# Shaping a minibinder for an AMMECR1 domain-containing protein

The starting design is a 63-residue minibinder with three helices. Its second helix and the following loop lie against the target, an AMMECR1 domain-containing protein from Candidatus Lambdaproteobacteria, while the other helices add further contacts. Nothing here has been measured: all structures and binding effects are model predictions.

Target sequence: MGPSYYSDEQKKALLLLARKELEEKLLGKKYNQKAFSDPAFLAPRGCFVTLYKAGELRGCIGQLESDEPLGRLVPVLAVESALQDRRFAPVQGDELGQIVIEISVLTPPQAMGPGTIDQLLERLRPLVDGVILEAQGRRATFLPQVWEQLSSKKEFISSLCRKAALPADYWREGAMQLYTYQAHHFKEET

Starting binder: MSEERKIYALITSLYKALMKSKKVSEEEKEELKKMQVIFLSGDDPSDEFVREFLSYMLSLLRR

Predicted complex (target, then binder):
């Protein structure tokens, strides 16, 4: 069962929900959140909301898993992506017309199961799999699109180790748990 | 702006400057790109990684 069973209208509704919430928080434009009550949005899903400005990342916050219905999570993540992403200054209301919203809905992460590290790397699917690494009380993830910039499986896992503040070669012999997930993304039309 | 956001803004500014510098080799620019990918991917990287990124960039400026 794929995670992309949202119709075009449902995708547009989720994107509009994110935008309306940003307009409310940043511009004071109220909206009726109950208008976004499609039963498909009751399902709990991991989700990321990504904001772009002039084609560049402007903010990105998400949860890999959530107990909250997708329809409640999306507006929260939209605001957090605009205001709480420490890598960027908070989004201002006068920027909203230049912001493009993208939503990524995730499949539940699954443990990769047993195997040698070579077998685990062979099972990774570039551009398809997001990966979570847990080791030594540390955790890090790369979304599937990161493969576009780190196309080698060894470089991908080495960089993920570095993100978790582990040695770049930790994956060769270190004890770790790997999980995979997939993402469906859709973005506002410009 | 919080102290943390000021540090992150500095990282962004230094990255952009170093990527435009003729004094930074192509090999060094490739390493910077990898660190930037890690920095901007998904959830925040560890504080230790952020310090490593900043330290590397400062070392390129000091020579």
């Amino acid at each position: 069962m794929g995670p992309s069973y949202y119709s075009d209208e449902q995708k547009k509704a989720l994107l509009l929900l994110a935008r309306k919430e940003l307009e409310e928080k940043l511009l004071g434009k109220k909206y009726n959140q109950k208008a976004f009550s499609d039963p498909a949005f009751l399902a709990p899903r991991g989700c990321f909301v990504t904001l772009y400005k002039a084609g560049e990342l402007r903010g990105c916050i998400g949860q890999l898993e959530s107990d909250e219905p997708l329809g409640r999570l999306v507006p929260v993540l939209a605001v957090e992506s605009a205001l709480q992403d420490r890598r960027f200054a908070p989004v201002q209301g006068d920027e909203l017309g230049q912001i493009v919203i993208e939503i990524s809905v995730l499949t539940p992460p699954q443990a990769m199961g047993p195997g040698t590290i070579d077998q685990l790397l062979e099972r990774l699917r570039p551009l398809v799999d997001g990966v979570i690494l847990e080791a030594q009380g540390r955790r890090a993830t790369f979304l599937p699109q990161v493969w576009e910039q780190l196309s080698s499986k060894k470089e991908f896992i080495s960089s993920l180790c570095r993100k978790a503040a582990l040695p770049a070669d930790y994956w060769r012999e270190g004890a770790m748990q790997l999980y995979t997930y997939q993402a469906h993304h859709f973005k506002e039309e410009t | 702006m919080s102290e943390e956001r000021k540090i992150y803004a500095l990282i962004t500014s230094l990255y952009k400057a170093l990527m435009k510098s003729k004094k930074v080799s192509e090999e060094e620019k490739e390493e910077l790109k990898k660190m930037q990918v890690i920095f901007l991917s998904g959830d925040d990287p560890s504080d230790e990684f952020v310090r490593e990124f900043l330290s590397y960039m400062l070392s390129l400026l000091r020579r």

The site is rich in positive charge. Binder Glu4 and Asp44 form salt bridges with target Arg86, Glu31 and Glu52 with target Arg162, and Glu48 with target Arg138. The binder's backbone hydrogen-bonds to target Arg87 and Lys163, and binder Val37, Ile38 and Leu40 supply nonpolar packing.

Each trial makes substitutions in the best binder so far, called the template.

## Trial 1

Would changing methionine 57 to alanine give a better binder? No, the prediction is an equivalent one, and the template stays. Neither side chain at this third-helix position keeps steady contact with the target, which may explain the tolerance.

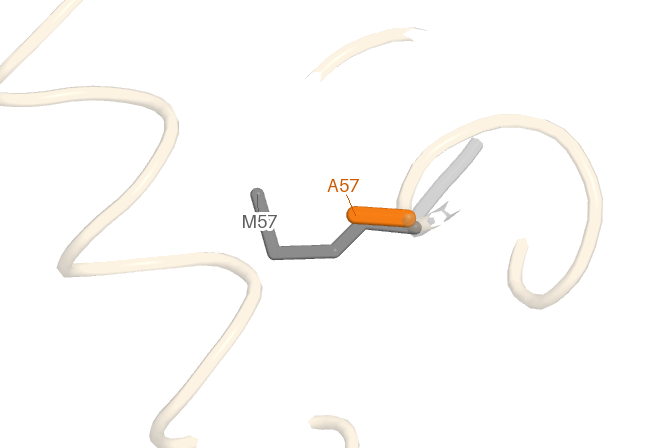
Methionine 57 to alanine, with the old side chain gray and the new orange; target residues, blue in close-ups, are too distant to appear. Throughout, dashed lines are the polar contacts of just the one model drawn; the description keeps to bonds found in a majority of the models.

## Trial 2

What follows for binding from valine 37 to isoleucine with serine 46 to alanine? Predicted binding is enhanced, and both enter the template.

Ile37 rests against target Gln149 and Leu150 as valine does, but offers an extra carbon. In the loop, where Ser46 only grazes the surface, Ala46 packs against target Ala164 and makes a backbone-to-backbone hydrogen bond with target Lys163. Either substitution, or both, could be responsible.

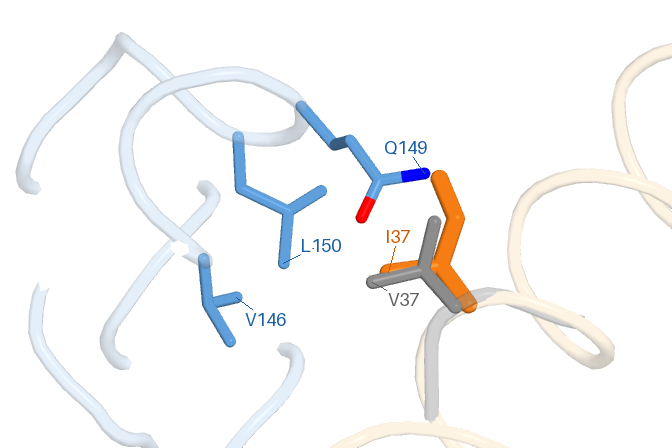
Valine 37 to isoleucine, beside target Val146, Gln149 and Leu150.

## Trial 3

What is the net effect of phenylalanine 39 to threonine? The model gives a net gain in binding, so Thr39 is carried forward.

This second-helix residue stops packing against target Arg87 but keeps its backbone hydrogen bond to it. Nearby, binder Ser41 gains contact with target Val146 and loses a side-chain hydrogen bond to target Lys163. Removing the bulky ring may let this stretch settle more comfortably.

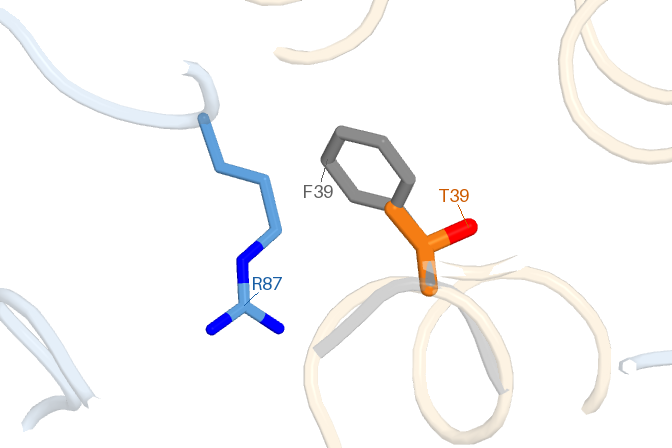
Phenylalanine 39 to threonine, beside target Arg87.

## Trial 4

Are lysine 34 to methionine, isoleucine 37 to threonine, phenylalanine 49 to tryptophan and glutamate 52 to arginine likely to make the binder stickier? No, it is predicted to be far less sticky, and the template stands.

The pose shifts. Positions 34 and 52 lose their salt bridges to target Glu155 and Arg162, respectively, and Thr37 makes only glancing contact. Met34 finds new packing against target Phe142 and Leu150, and Trp49 against target Arg87 and Lys163, apparently without compensating. Placing arginine near a positive patch is a plausible culprit, though the four effects cannot be separated.

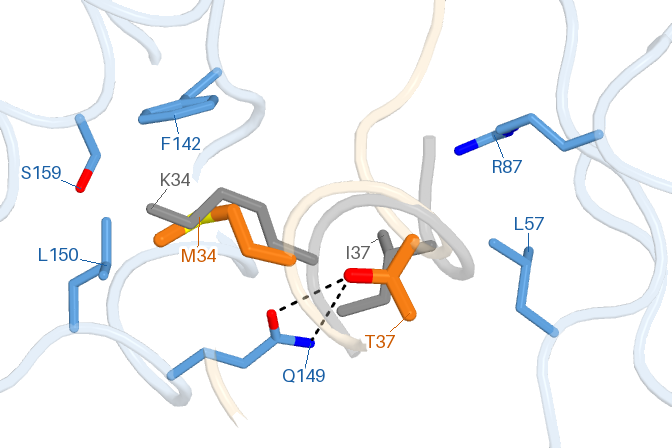
Lysine 34 to methionine and isoleucine 37 to threonine near target Phe142, Gln149 and Leu150, with the old binder overlaid on the new pose.

## Trial 5

Would glutamate 4 to arginine with aspartate 44 to asparagine give a better binder? No, the modelled binder is equivalent, and neither is kept.

Position 4 still leans on target Arg86. Position 44 trades its salt bridge with that arginine for a hydrogen bond to target Asp85 and packing against target Arg87, so gains and losses may cancel.

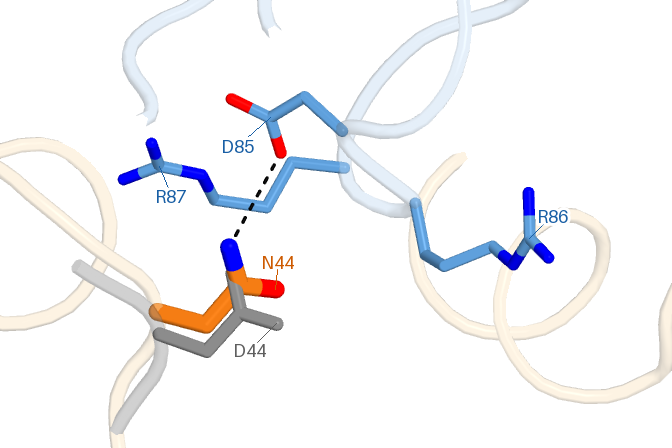
Aspartate 44 to asparagine, beside target Asp85, Arg86 and Arg87.

## Trial 6

How does binding respond to glutamate 31 to tryptophan, glycine 42 to glutamate, glutamate 48 to glutamine and phenylalanine 49 to glutamate? Predicted binding is greatly reduced, leaving the template unchanged.

The model cannot place this variant reliably, so its contacts are unknown. The substitutions remove acids that pair with target Arg162 and Arg138, along with a ring resting on that same Arg162. They also add a side chain where Gly42 bonds to target Arg87 through its backbone, possibly crowding the loop.

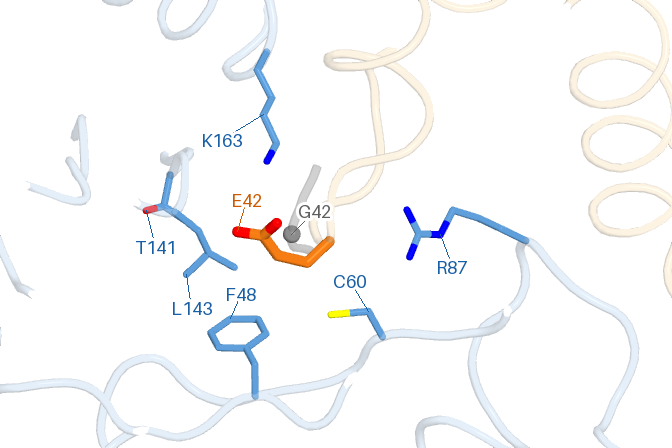
Glycine 42 to glutamate, among target Phe48, Arg87, Thr141 and Lys163.

## Trial 7

What is the net effect of aspartate 43 to glutamate? Essentially no effect on binding is predicted, and the template keeps Asp43.

The longer loop side chain moves its salt bridge from target Lys163 to target Arg139 and reaches target Phe48, while the backbone hydrogen bond to that lysine survives. This looks like an even trade.

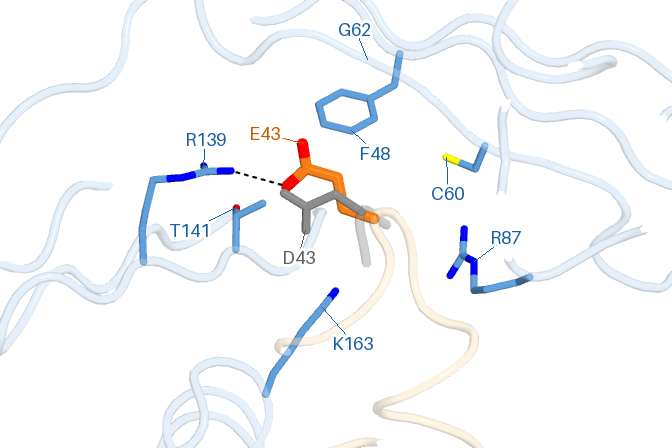
Aspartate 43 to glutamate, among target Phe48, Arg139 and Lys163.

## Trial 8

Is arginine 5 to aspartate likely to make the binder stickier? No, it is expected to be less sticky, and the substitution is dropped.

From the first helix, Arg5 hydrogen-bonds to the target backbone at Leu83 and Phe88 and packs against target Pro90. The short Asp5 gives these up and gains a salt bridge to target Arg86. Matching the site's charge is evidently not enough here.

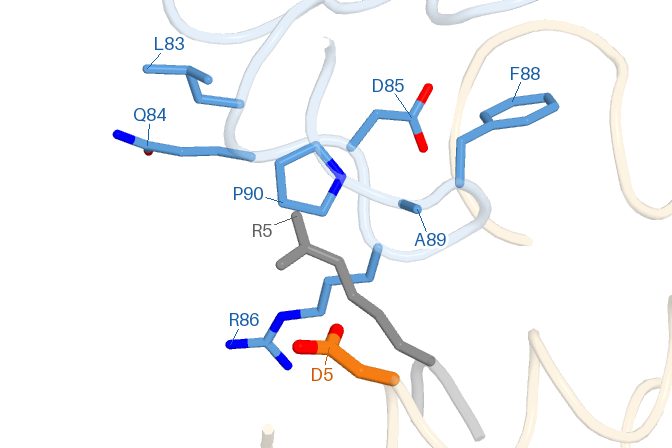
Arginine 5 to aspartate, near target Leu83, Arg86, Phe88 and Pro90.

## Trial 9

Would tyrosine 8 to threonine with leucine 40 to methionine give a better binder? No, the model predicts a worse one, so the template holds.

Tyr8 lies against target Arg86 and Arg87, whereas Thr8 reaches only the latter. Position 40 leaves target Leu57 for target Arg87 and Phe88. Losing either the broad aromatic face or the leucine-to-leucine contact could account for the decline.

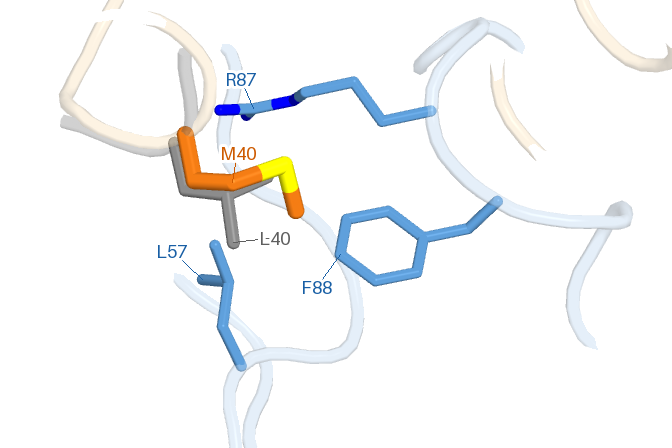
Leucine 40 to methionine, near target Leu57, Arg87 and Phe88.

## Trial 10

What does isoleucine 38 to methionine do to binding? It reduces predicted binding, and Ile38 stays.

Both side chains touch target Ser159, Arg162 and Lys163, so those contacts do not explain the loss. Neighbouring interactions rearrange, with binder Gly42 losing its hydrogen bond to target Arg87. Branched isoleucine may brace this region better than flexible methionine.

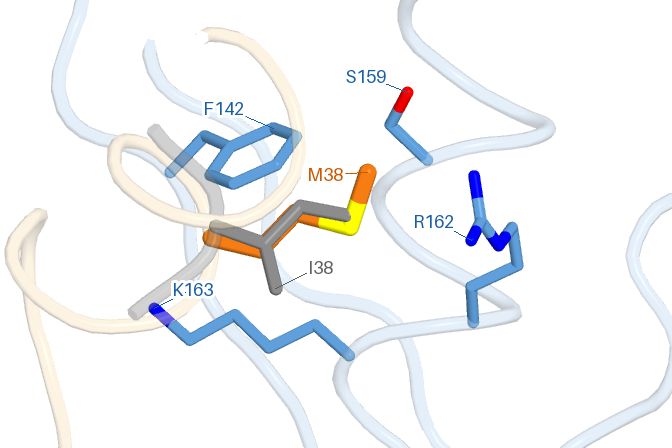
Isoleucine 38 to methionine, beside target Ser159, Arg162 and Lys163.

## Trial 11

What is the net effect of glutamate 48 to aspartate? Computed binding shows no net change, and the template remains.

The shorter acid loses the salt bridge to target Arg138 and merely brushes target Ala165, suggesting that these third-helix contacts contribute little.

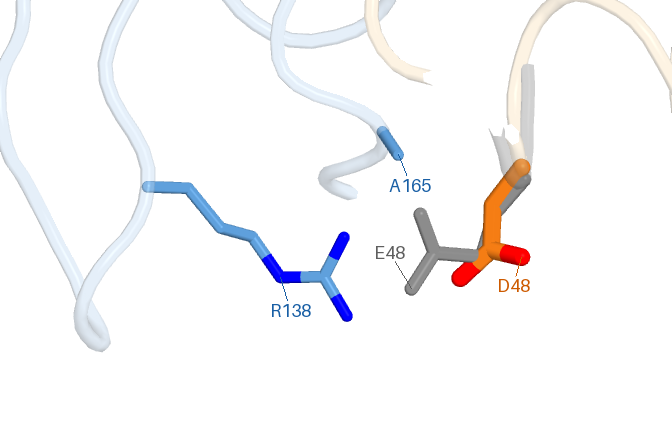
Glutamate 48 to aspartate, near target Arg138 and Ala165.

## Trial 12

Is serine 41 to alanine likely to make the binder stickier? No, predicted binding is about the same, and Ser41 stays.

Alanine preserves the packing against target Phe142 and Val146 and the backbone hydrogen bond to target Lys163, so the hydroxyl appears dispensable.

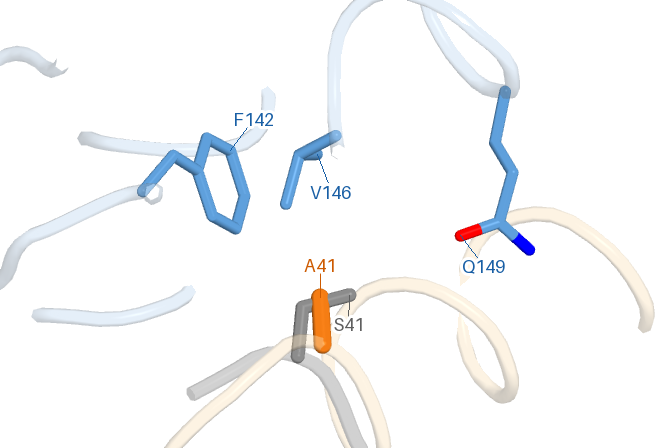
Serine 41 to alanine, beside target Phe142, Val146 and Gln149.

## Trial 13

Would proline 45 to tryptophan give a better binder? No, a worse one is predicted, and Pro45 is retained.

Proline sits against target Lys163, which the much larger tryptophan scarcely touches. Binder Asp43 also loses its salt bridge and backbone hydrogen bond to that lysine. Although other hydrogen bonds form, proline may hold the loop in a more suitable shape.

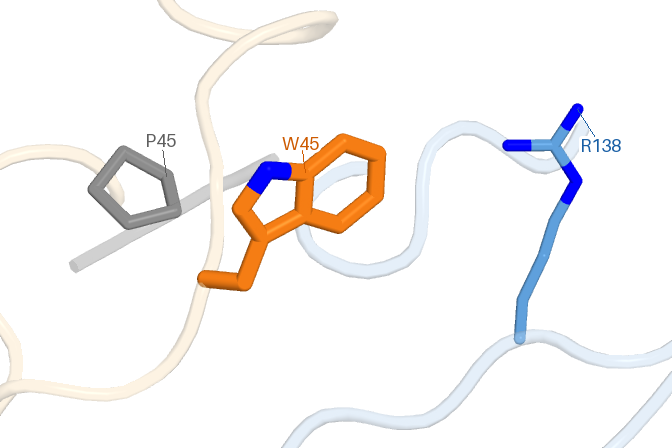
Proline 45 to tryptophan near target Arg138, with the old binder overlaid on the new pose.

## Trial 14

What follows from glutamate 31 to aspartate with isoleucine 37 to histidine? Modelled binding is sharply reduced, and neither is adopted.

The shorter Asp31 loses the salt bridge to target Arg162. His37 still meets target Gln149 and Leu150, but its polar ring may suit the leucine poorly. Either change could dominate.

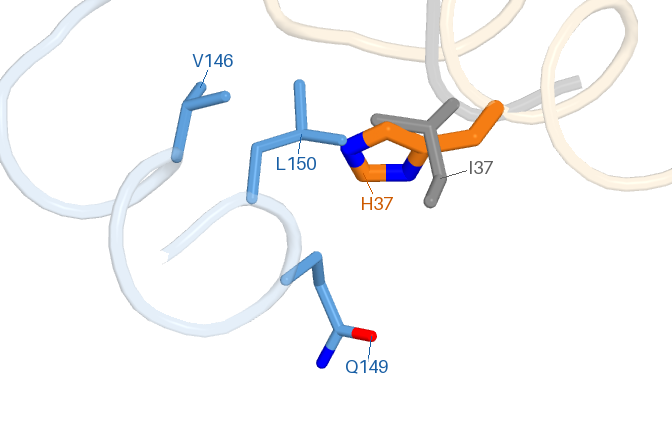
Isoleucine 37 to histidine, beside target Val146, Gln149 and Leu150.

## Trial 15

What is the net effect of arginine 5 to glutamine, lysine 34 to valine, aspartate 43 to glutamate and aspartate 44 to glutamate? A net gain in binding is predicted, and all four join the template.

Glu44 keeps the salt bridge to target Arg86 and adds packing against target Arg87. Glu43 reaches target Phe48 and Arg139, a change that is neutral alone in trial 7. Meanwhile, Gln5 retains only its packing against target Arg86, and Val34 gives up the salt bridge to target Glu155. The longer loop acids may outweigh those losses, but no single substitution can be credited.

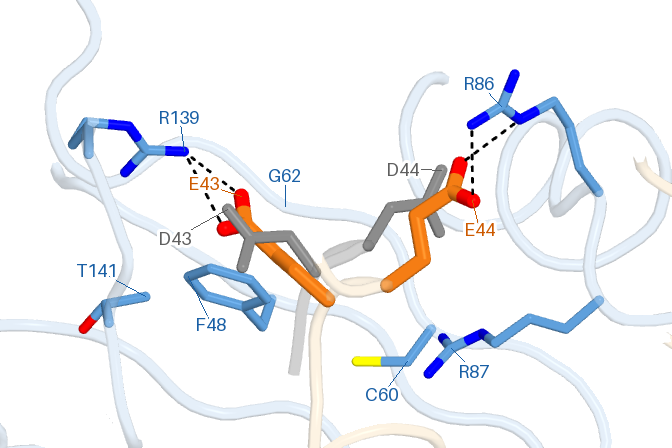
Aspartates 43 and 44 to glutamate, among target Phe48, Arg86, Arg87 and Arg139.

## Trial 16

Are isoleucine 37 to valine and proline 45 to isoleucine likely to make the binder stickier? No, the model makes it less sticky, and the template stands.

Both positions keep their packing partners, and Ile45 adds a backbone hydrogen bond to target Arg86. However, binder Ser41 loses contact with target Val146, and binder Glu43 loses its salt bridge to target Arg139. A smaller residue at 37 or a loop lacking proline could be responsible, consistent with trials 2 and 13.

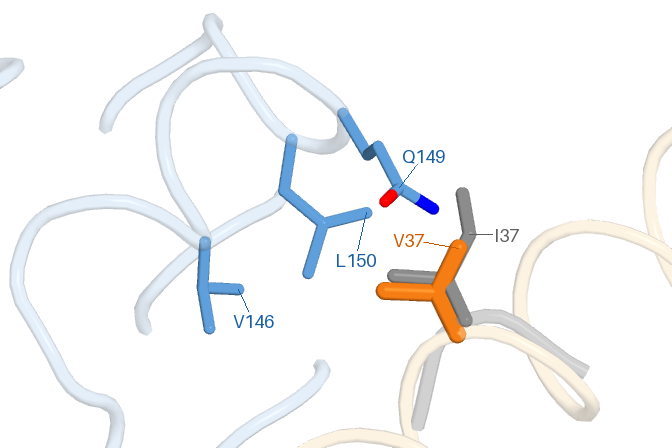
Isoleucine 37 to valine, beside target Val146, Gln149 and Leu150.

## What this target wants

The best design is the template from trial 15, which has a confidently modelled interface and is predicted to bind far better than the start.

Best binder: MSEEQKIYALITSLYKALMKSKKVSEEEKEELKVMQIITLSGEEPADEFVREFLSYMLSLLRR

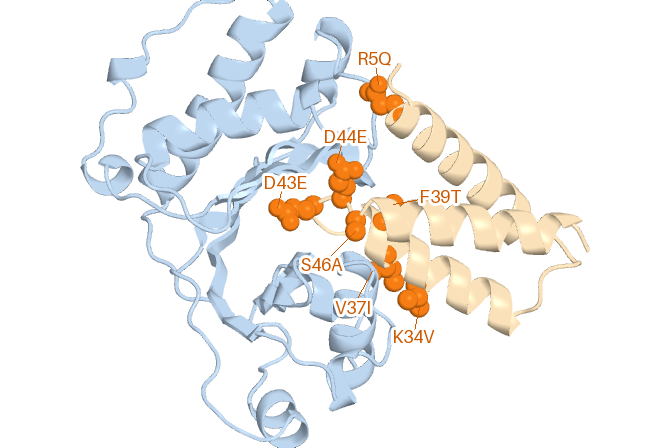
The whole final complex, with the target pale blue, the binder pale orange and side chains that differ from the start as orange spheres.

The predictions favor branched, nonpolar side chains along the binder's second helix: Ile37 against target Gln149 and Leu150, Ile38 against target Ser159, Arg162 and Lys163, and Leu40 against target Leu57. Of these, only position 38 is tested alone. At binder position 39, threonine is preferred to phenylalanine.

In the binder's loop, they favor Pro45 and small residues at 41, 42 and 46, whose backbones hydrogen-bond to target Arg87 or Lys163. Glutamates at binder positions 31, 43, 44 and 52 suit the surrounding target arginines, and binder Tyr8 covers target Arg86 and Arg87. Much of this evidence comes from combined substitutions, and the salt bridges from binder positions 34 and 48 appear expendable.

The predictions argue against aspartate at binder position 5, methionine at 38 and bulky replacements for Pro45. More tentatively, they discourage polar residues at 37, a large side chain at 42, and giving up the glutamates that pair with target Arg162.